Researcher: How does a nanobody grip a surface that mixes acidic side chains with hydrophobic helical patches? That is the problem at this site on a Chryseobacterium dipeptidase.

Target: MYMGITHHHENRFGGGNMATAGLKDDGKVLIDYLADQKMAIDLAHTSDQLAYDIFNYTSQRNYKIPILASHSNFRTVYPNNRNLPDELAKELIERRGLIGMNFIKDYIHKTNPEMLYDHIAYGMEMGAEDYITYGADFYYDKLNPAYPRFFDTLGNAAVYPDINEKLENMYSSEIA

Starting nanobody: EVQLVESGGGLVQAGGSLRLSCVASGITISKRVMAWYRQPPGNERDWVATIGKKKSLYADSVKGRFTVSRDNAKNTLYLQMNSLEPEDTATYYCWDYRNRIWGQGTLVTVSS

This is the structural model for those sequences.
Amino acid sequence: MYMGITHHHENRFGGGNMATAGLKDDGKVLIDYLADQKMAIDLAHTSDQLAYDIFNYTSQRNYKIPILASHSNFRTVYPNNRNLPDELAKELIERRGLIGMNFIKDYIHKTNPEMLYDHIAYGMEMGAEDYITYGADFYYDKLNPAYPRFFDTLGNAAVYPDINEKLENMYSSEIA
Amino acid sequence: EVQLVESGGGLVQAGGSLRLSCVASGITISKRVMAWYRQPPGNERDWVATIGKKKSLYADSVKGRFTVSRDNAKNTLYLQMNSLEPEDTATYYCWDYRNRIWGQGTLVTVSS
């Protein structure tokens, strides 16, 4: 349904979240293929420059391909390269891209798991109320029951639908 | 400069209702994301409800019993609390995520 282009490190397609490289020529070929196959692009683990280049390239090509962040929080709330800077979050919202909340402690707050509510509220204030969902790492953090309040927070996030189901609805209709 | 003032707390019997108010000054609450939290005696502050432009979110323990709302003309956030239980006994606070400001709180005591 959707494909990540990078992980932590730079590859032949572009830069990961620990790198600064943007979209490379092989990455453009990959995007052309994904557009032809009607697959979505996942910005999780991309460098900021790669994410900007993906938005620019897909716009230049007039591709109607969905773009999403499957498990990224907000950098303004908690500084971390895995979290979205405001300008990328705004571009996702403008394109009706999904923003999946990351439930891993290191991307929420060093010591306060209730900061997940702050990430959600920040996205809601930016205009993402219809686009915030459970992130791809949701089940990874489920094995760490040290924070009962955190699990209550997860229960309330159920108002945000499954990212795969929402993505299928968005992509199948050409986003009218 | 920014102030949040909670009111409406008091003593109520189990099964009863209360409406809490949070009057804001120094900010305009329309289209802001605001929340209610509560601190039971001897415990940490717990999230209760959040209200955004389109959606309201509730803790599982209060779903169906509590309703968050706002009156933009009065710049006031409300928490309607129905079917109160002794476990709802707490000091209730309103919260502004943007300015990160608490009010002084209003005590709700639910007797069995």

Modeller: It has to pair charges while fitting against the helices. All structures and binding effects here come from computation, not experiment. Numbering runs sequentially along each chain, without an antibody scheme. Initially, the binder's CDR1 lies on target A121, M124 and E125, CDR2 meets E129 and D130, and CDR3 forms salt bridges with D118 and E125.

Researcher: If G52Y+K54E+R100K were the only difference from the start, would binding remain the same?

Modeller: No, predicted binding falls sharply. In CDR2, G52 grazes target M124 and E129, and K54 pairs with D130; CDR3's R100 pairs with D118. The variant has no reliable pose. Added bulk or charge repulsion could be responsible, but the substitutions cannot be separated.

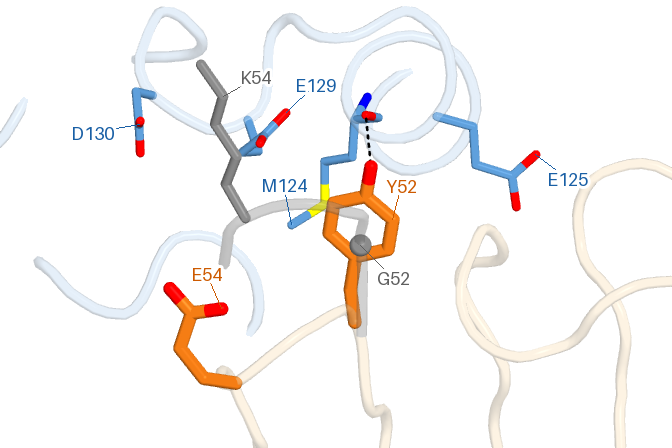
G52Y and K54E near target M124, E129 and D130, with old side chains gray, new ones orange and target residues blue. Throughout, dashed lines are the polar contacts of just the one model drawn; the text goes by what most predictions agree on, which may be fewer bonds.

Researcher: Would Y97L bind less well than the running best?

Modeller: Yes, less well in the prediction. This CDR3 tyrosine rests against target Y117, D118 and A121, while the leucine design finds no convincing placement. A purely hydrophobic side chain may suit this partly polar patch poorly.

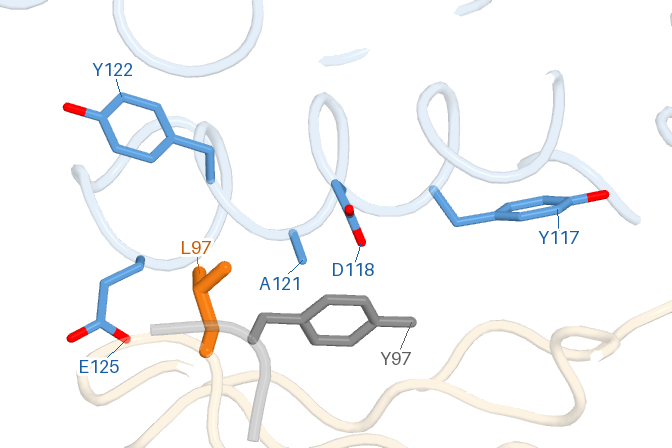
Y97L beside target Y117, D118 and A121.

Researcher: Rank V33H+G52H+K54Y against the running best.

Modeller: The running best is predicted to bind far more strongly. CDR1's V33 sits against target A121, M124 and E125, and the variant's pose is uncertain. It adds rings at close quarters and removes the lysine that pairs with D130, any of which might hurt.

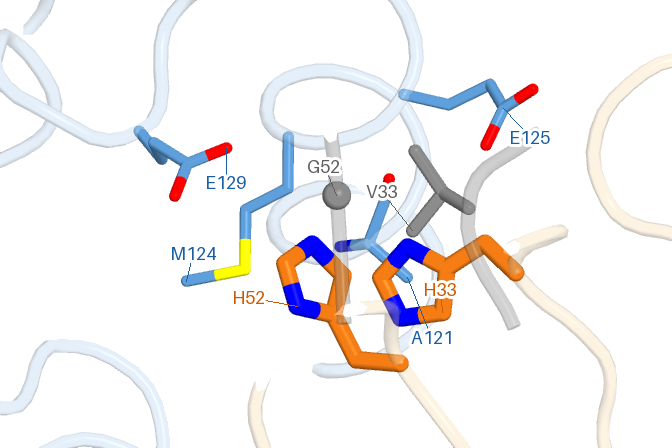
V33H and G52H near target A121, M124, E125 and E129.

Researcher: Would K55L leave binding unchanged?

Modeller: No, computed binding decreases. CDR2's K55 only brushes target M124, E129, D130 and Y160, yet leucine leaves no dependable pose. Those light contacts explain little, though losing a positive charge near acids may contribute.

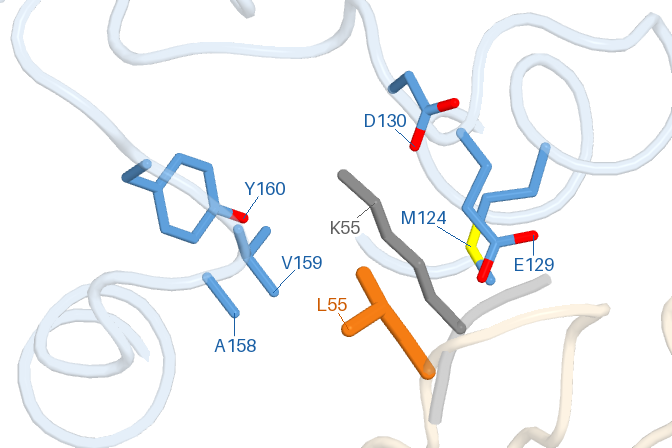
K55L near target E129, D130 and Y160.

Researcher: Would V33A bind less well?

Modeller: No, it is predicted to bind better and becomes the running best. Alanine keeps the packing on target A121 and E125 and the backbone hydrogen bond to E125. It gives up M124, which the binder's L57 now contacts. The smaller side chain may let the surfaces settle together.

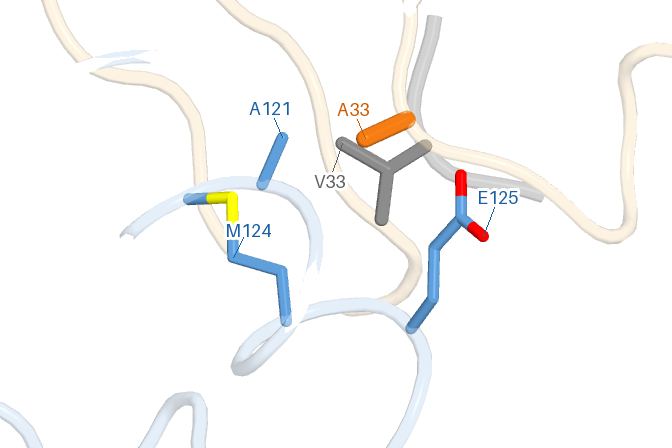
V33A against target A121, M124 and E125.

Researcher: Which binds more strongly, R98K or the running best?

Modeller: The running best, by a wide predicted margin. CDR3's R98 forms a salt bridge with target E125, and the lysine design has no trustworthy pose. The charge is unchanged, so arginine's reach or its broad hydrogen-bonding group probably matters.

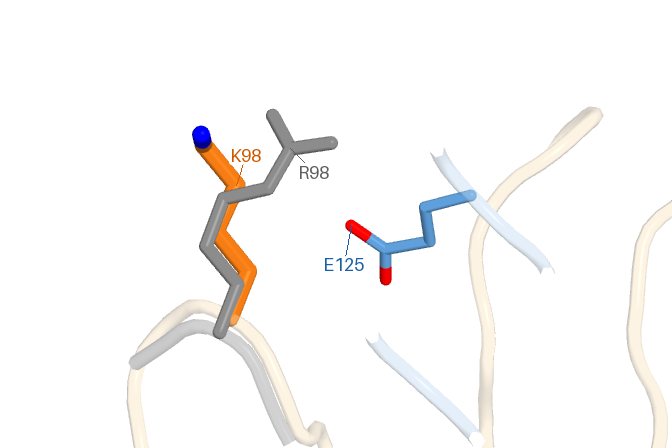
R98K near target E125, with the variant laid onto the earlier pose.

Researcher: With L57T, would binding stay the same?

Modeller: No, it is expected to drop steeply. CDR2's L57 lies against target M124 and Y160, whereas the threonine design cannot be placed confidently. A shorter, more polar side chain probably covers that hydrophobic patch poorly.

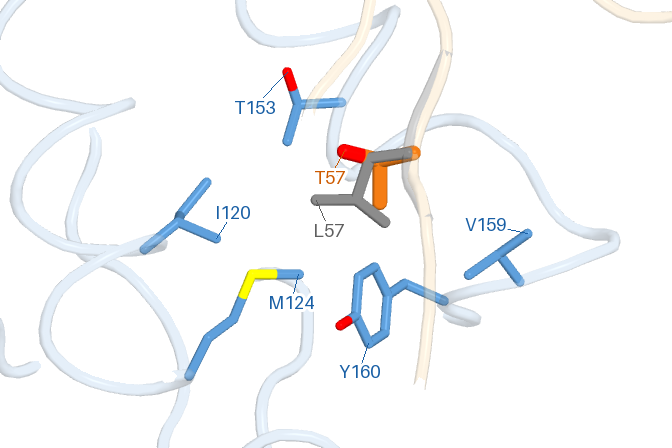
L57T near target M124 and Y160, with the variant overlaid on the earlier pose.

Researcher: Would G52H alone weaken binding?

Modeller: Yes, greatly, according to the prediction. Glycine's light contact with target M124 and E129 gives way to an unresolved pose. There may be no room for a ring, or CDR2 may need glycine's backbone freedom.

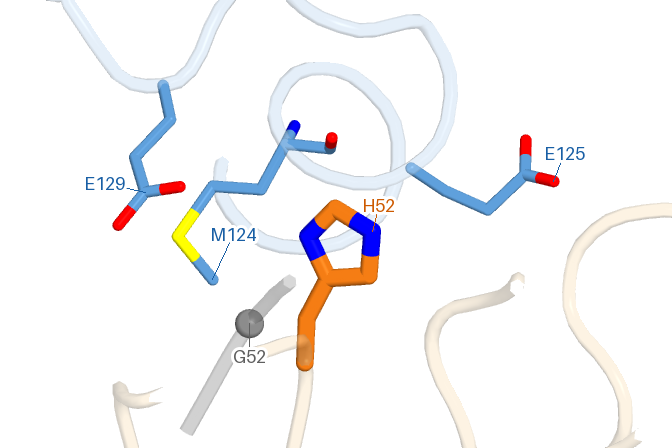
G52H beside target M124, E125 and E129.

Researcher: How does L57F rank against the running best?

Modeller: The running best appears far stronger. Phenylalanine preserves the hydrophobic character facing target M124 and Y160, but yields no credible pose. Together with threonine, this suggests that leucine's size and shape matter.

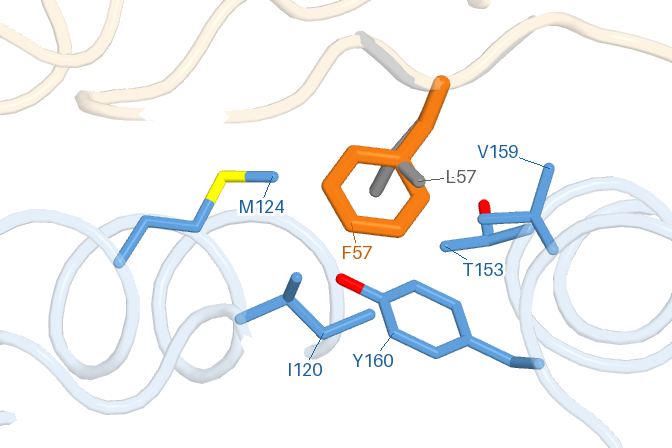
L57F near target M124 and Y160, with the variant laid onto the earlier pose.

Researcher: If G52S were the only difference, would binding hold steady?

Modeller: No, modelled binding decreases greatly. Even serine, facing target M124 and E129, leaves the pose uncertain. That points to very tight space or a backbone shape that favors glycine.

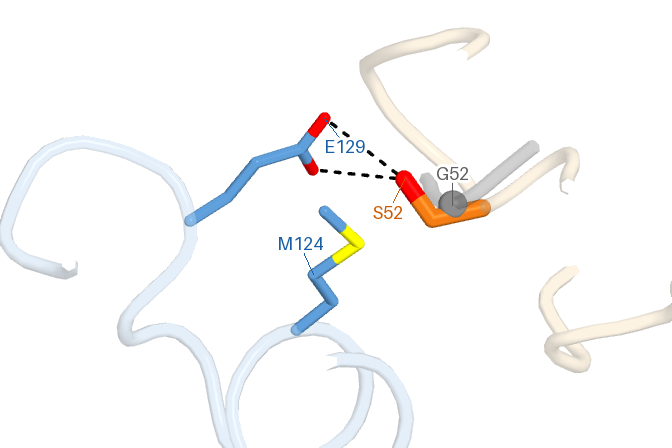
G52S beside target M124 and E129.

Researcher: Would K55E bind less well than the running best?

Modeller: Yes, much less well, as predicted here. In the running best, K55 lies against target E129 and hydrogen-bonds to it through its backbone. The glutamate design has no settled pose, plausibly because E129 and D130 repel it.

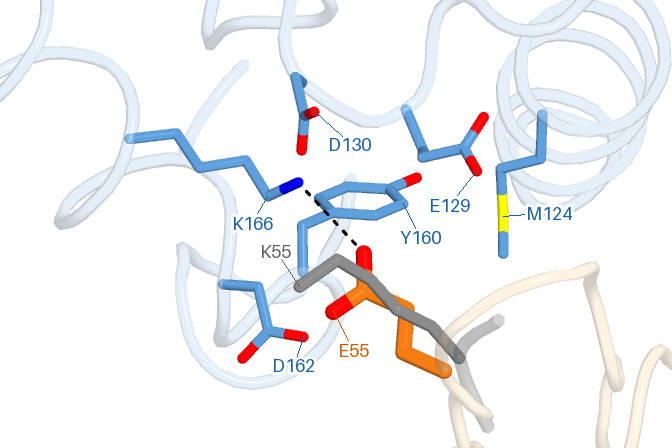
K55E near target E129, D130 and D162.

Researcher: Rank K53R against the running best.

Modeller: The variant appears stronger in the prediction, so it joins V33A in the running best. This CDR2 position keeps its backbone hydrogen bond to target E129, and arginine adds one to the backbone of E125. Its longer reach may account for the gain.

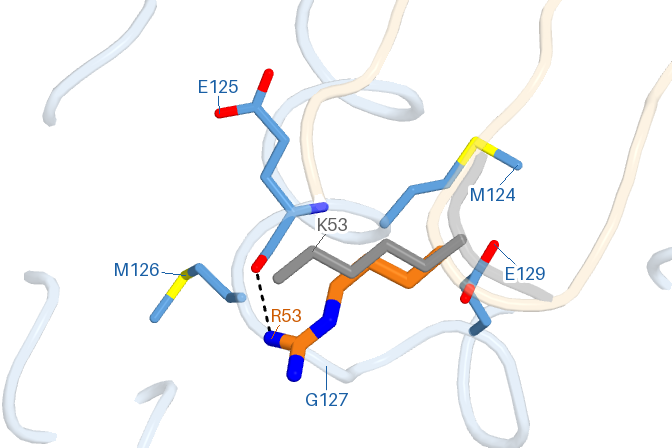
K53R near target E125 and E129.

Researcher: Would binding remain the same with G52L?

Modeller: No, the computed loss is large. Leucine replaces glycine's slight contact with target M124 and E129, and no reliable pose emerges. Small, large, polar and hydrophobic replacements all fare poorly, consistent with a need for glycine itself.

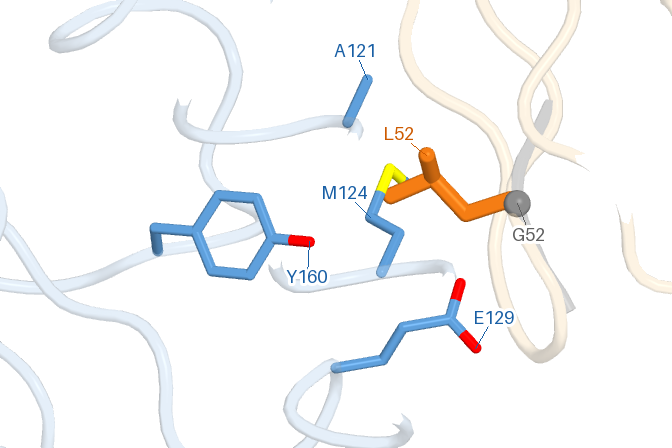
G52L near target M124 and E129, with the variant overlaid on the earlier pose.

Researcher: Would K55R bind less well?

Modeller: Yes, predicted binding is far weaker. K55 now hydrogen-bonds with target E129, pairs with D130 and touches V159. Arginine keeps all of that except the V159 contact, which hardly explains so large a drop. Positive charge alone seems insufficient here.

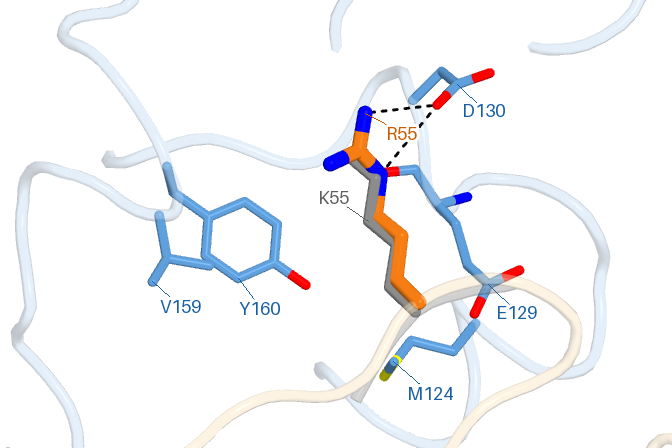
K55R beside target E129, D130 and V159.

Researcher: Which is stronger, R32K+M34L+Y97Q or the running best?

Modeller: The variant is predicted to be stronger and becomes the running best. In CDR1, R32 only skims target E125, whereas K32 packs against it and forms a salt bridge. Neither M34 nor L34 makes steady target contact. Q97 keeps D118 and A121 but trades Y117 for Y122.

The pose also shifts. The binder's W47 backbone gains a hydrogen bond to target E114 and W95 gains one to D118, though D46 comes near the like-charged E114. The binder's L57 leaves M124 and Y160, and R100 leaves M115. No single substitution can take the credit.

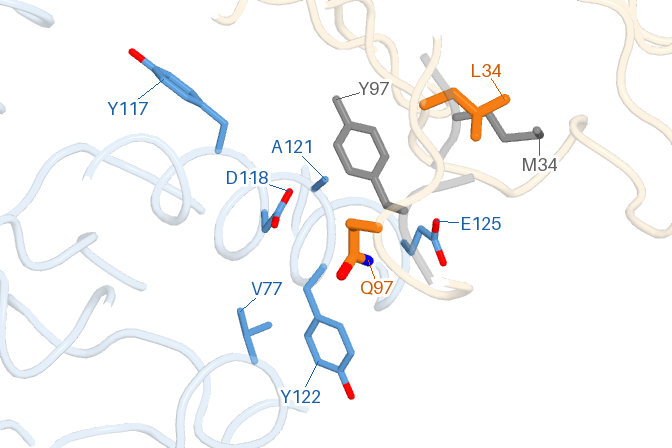
Y97Q and M34L, with target Y117, D118, A121 and Y122.

Researcher: Which design is best overall?

Modeller: The one carrying R32K+V33A+M34L+K53R+Y97Q. It is predicted to bind far better than the start, with moderate confidence in its interface.

Final nanobody: EVQLVESGGGLVQAGGSLRLSCVASGITISKKALAWYRQPPGNERDWVATIGRKKSLYADSVKGRFTVSRDNAKNTLYLQMNSLEPEDTATYYCWDQRNRIWGQGTLVTVSS

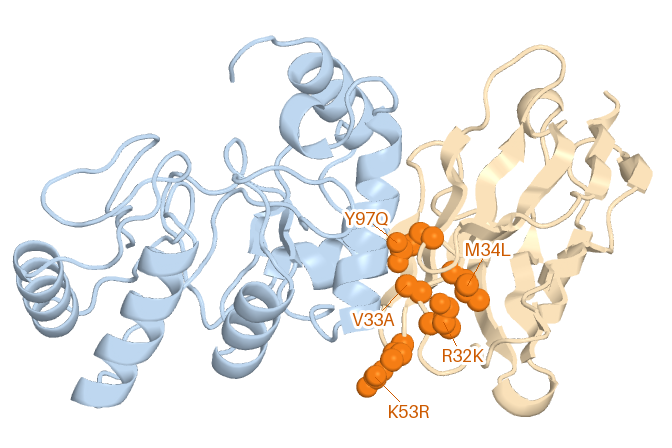
The final complex, with the target pale blue, the binder pale orange and side chains that differ from the start as orange spheres.

Researcher: What does this target want from a binder?

Modeller: The predictions favor positive side chains around its acids: binder K32 and R98 at target E125, and K54 and K55 at D130, with the CDR2 backbone bonding to E129. They prefer arginine at binder position 53, although its added hydrogen bond is absent from the final pose.

Along the helix, they favor a small binder A33 against target A121, with W47 on Y117 and W95 at D118. Binder position 97 accommodates tyrosine or, alongside other substitutions, glutamine. Position 57 prefers leucine, which finally rests on target L154.

They disfavor replacing binder G52, leucine at 97, threonine or phenylalanine at 57, and hydrophobic or acidic replacements at 55. Even charge-preserving swaps need care, since the predictions want lysine at 55 but arginine at 98.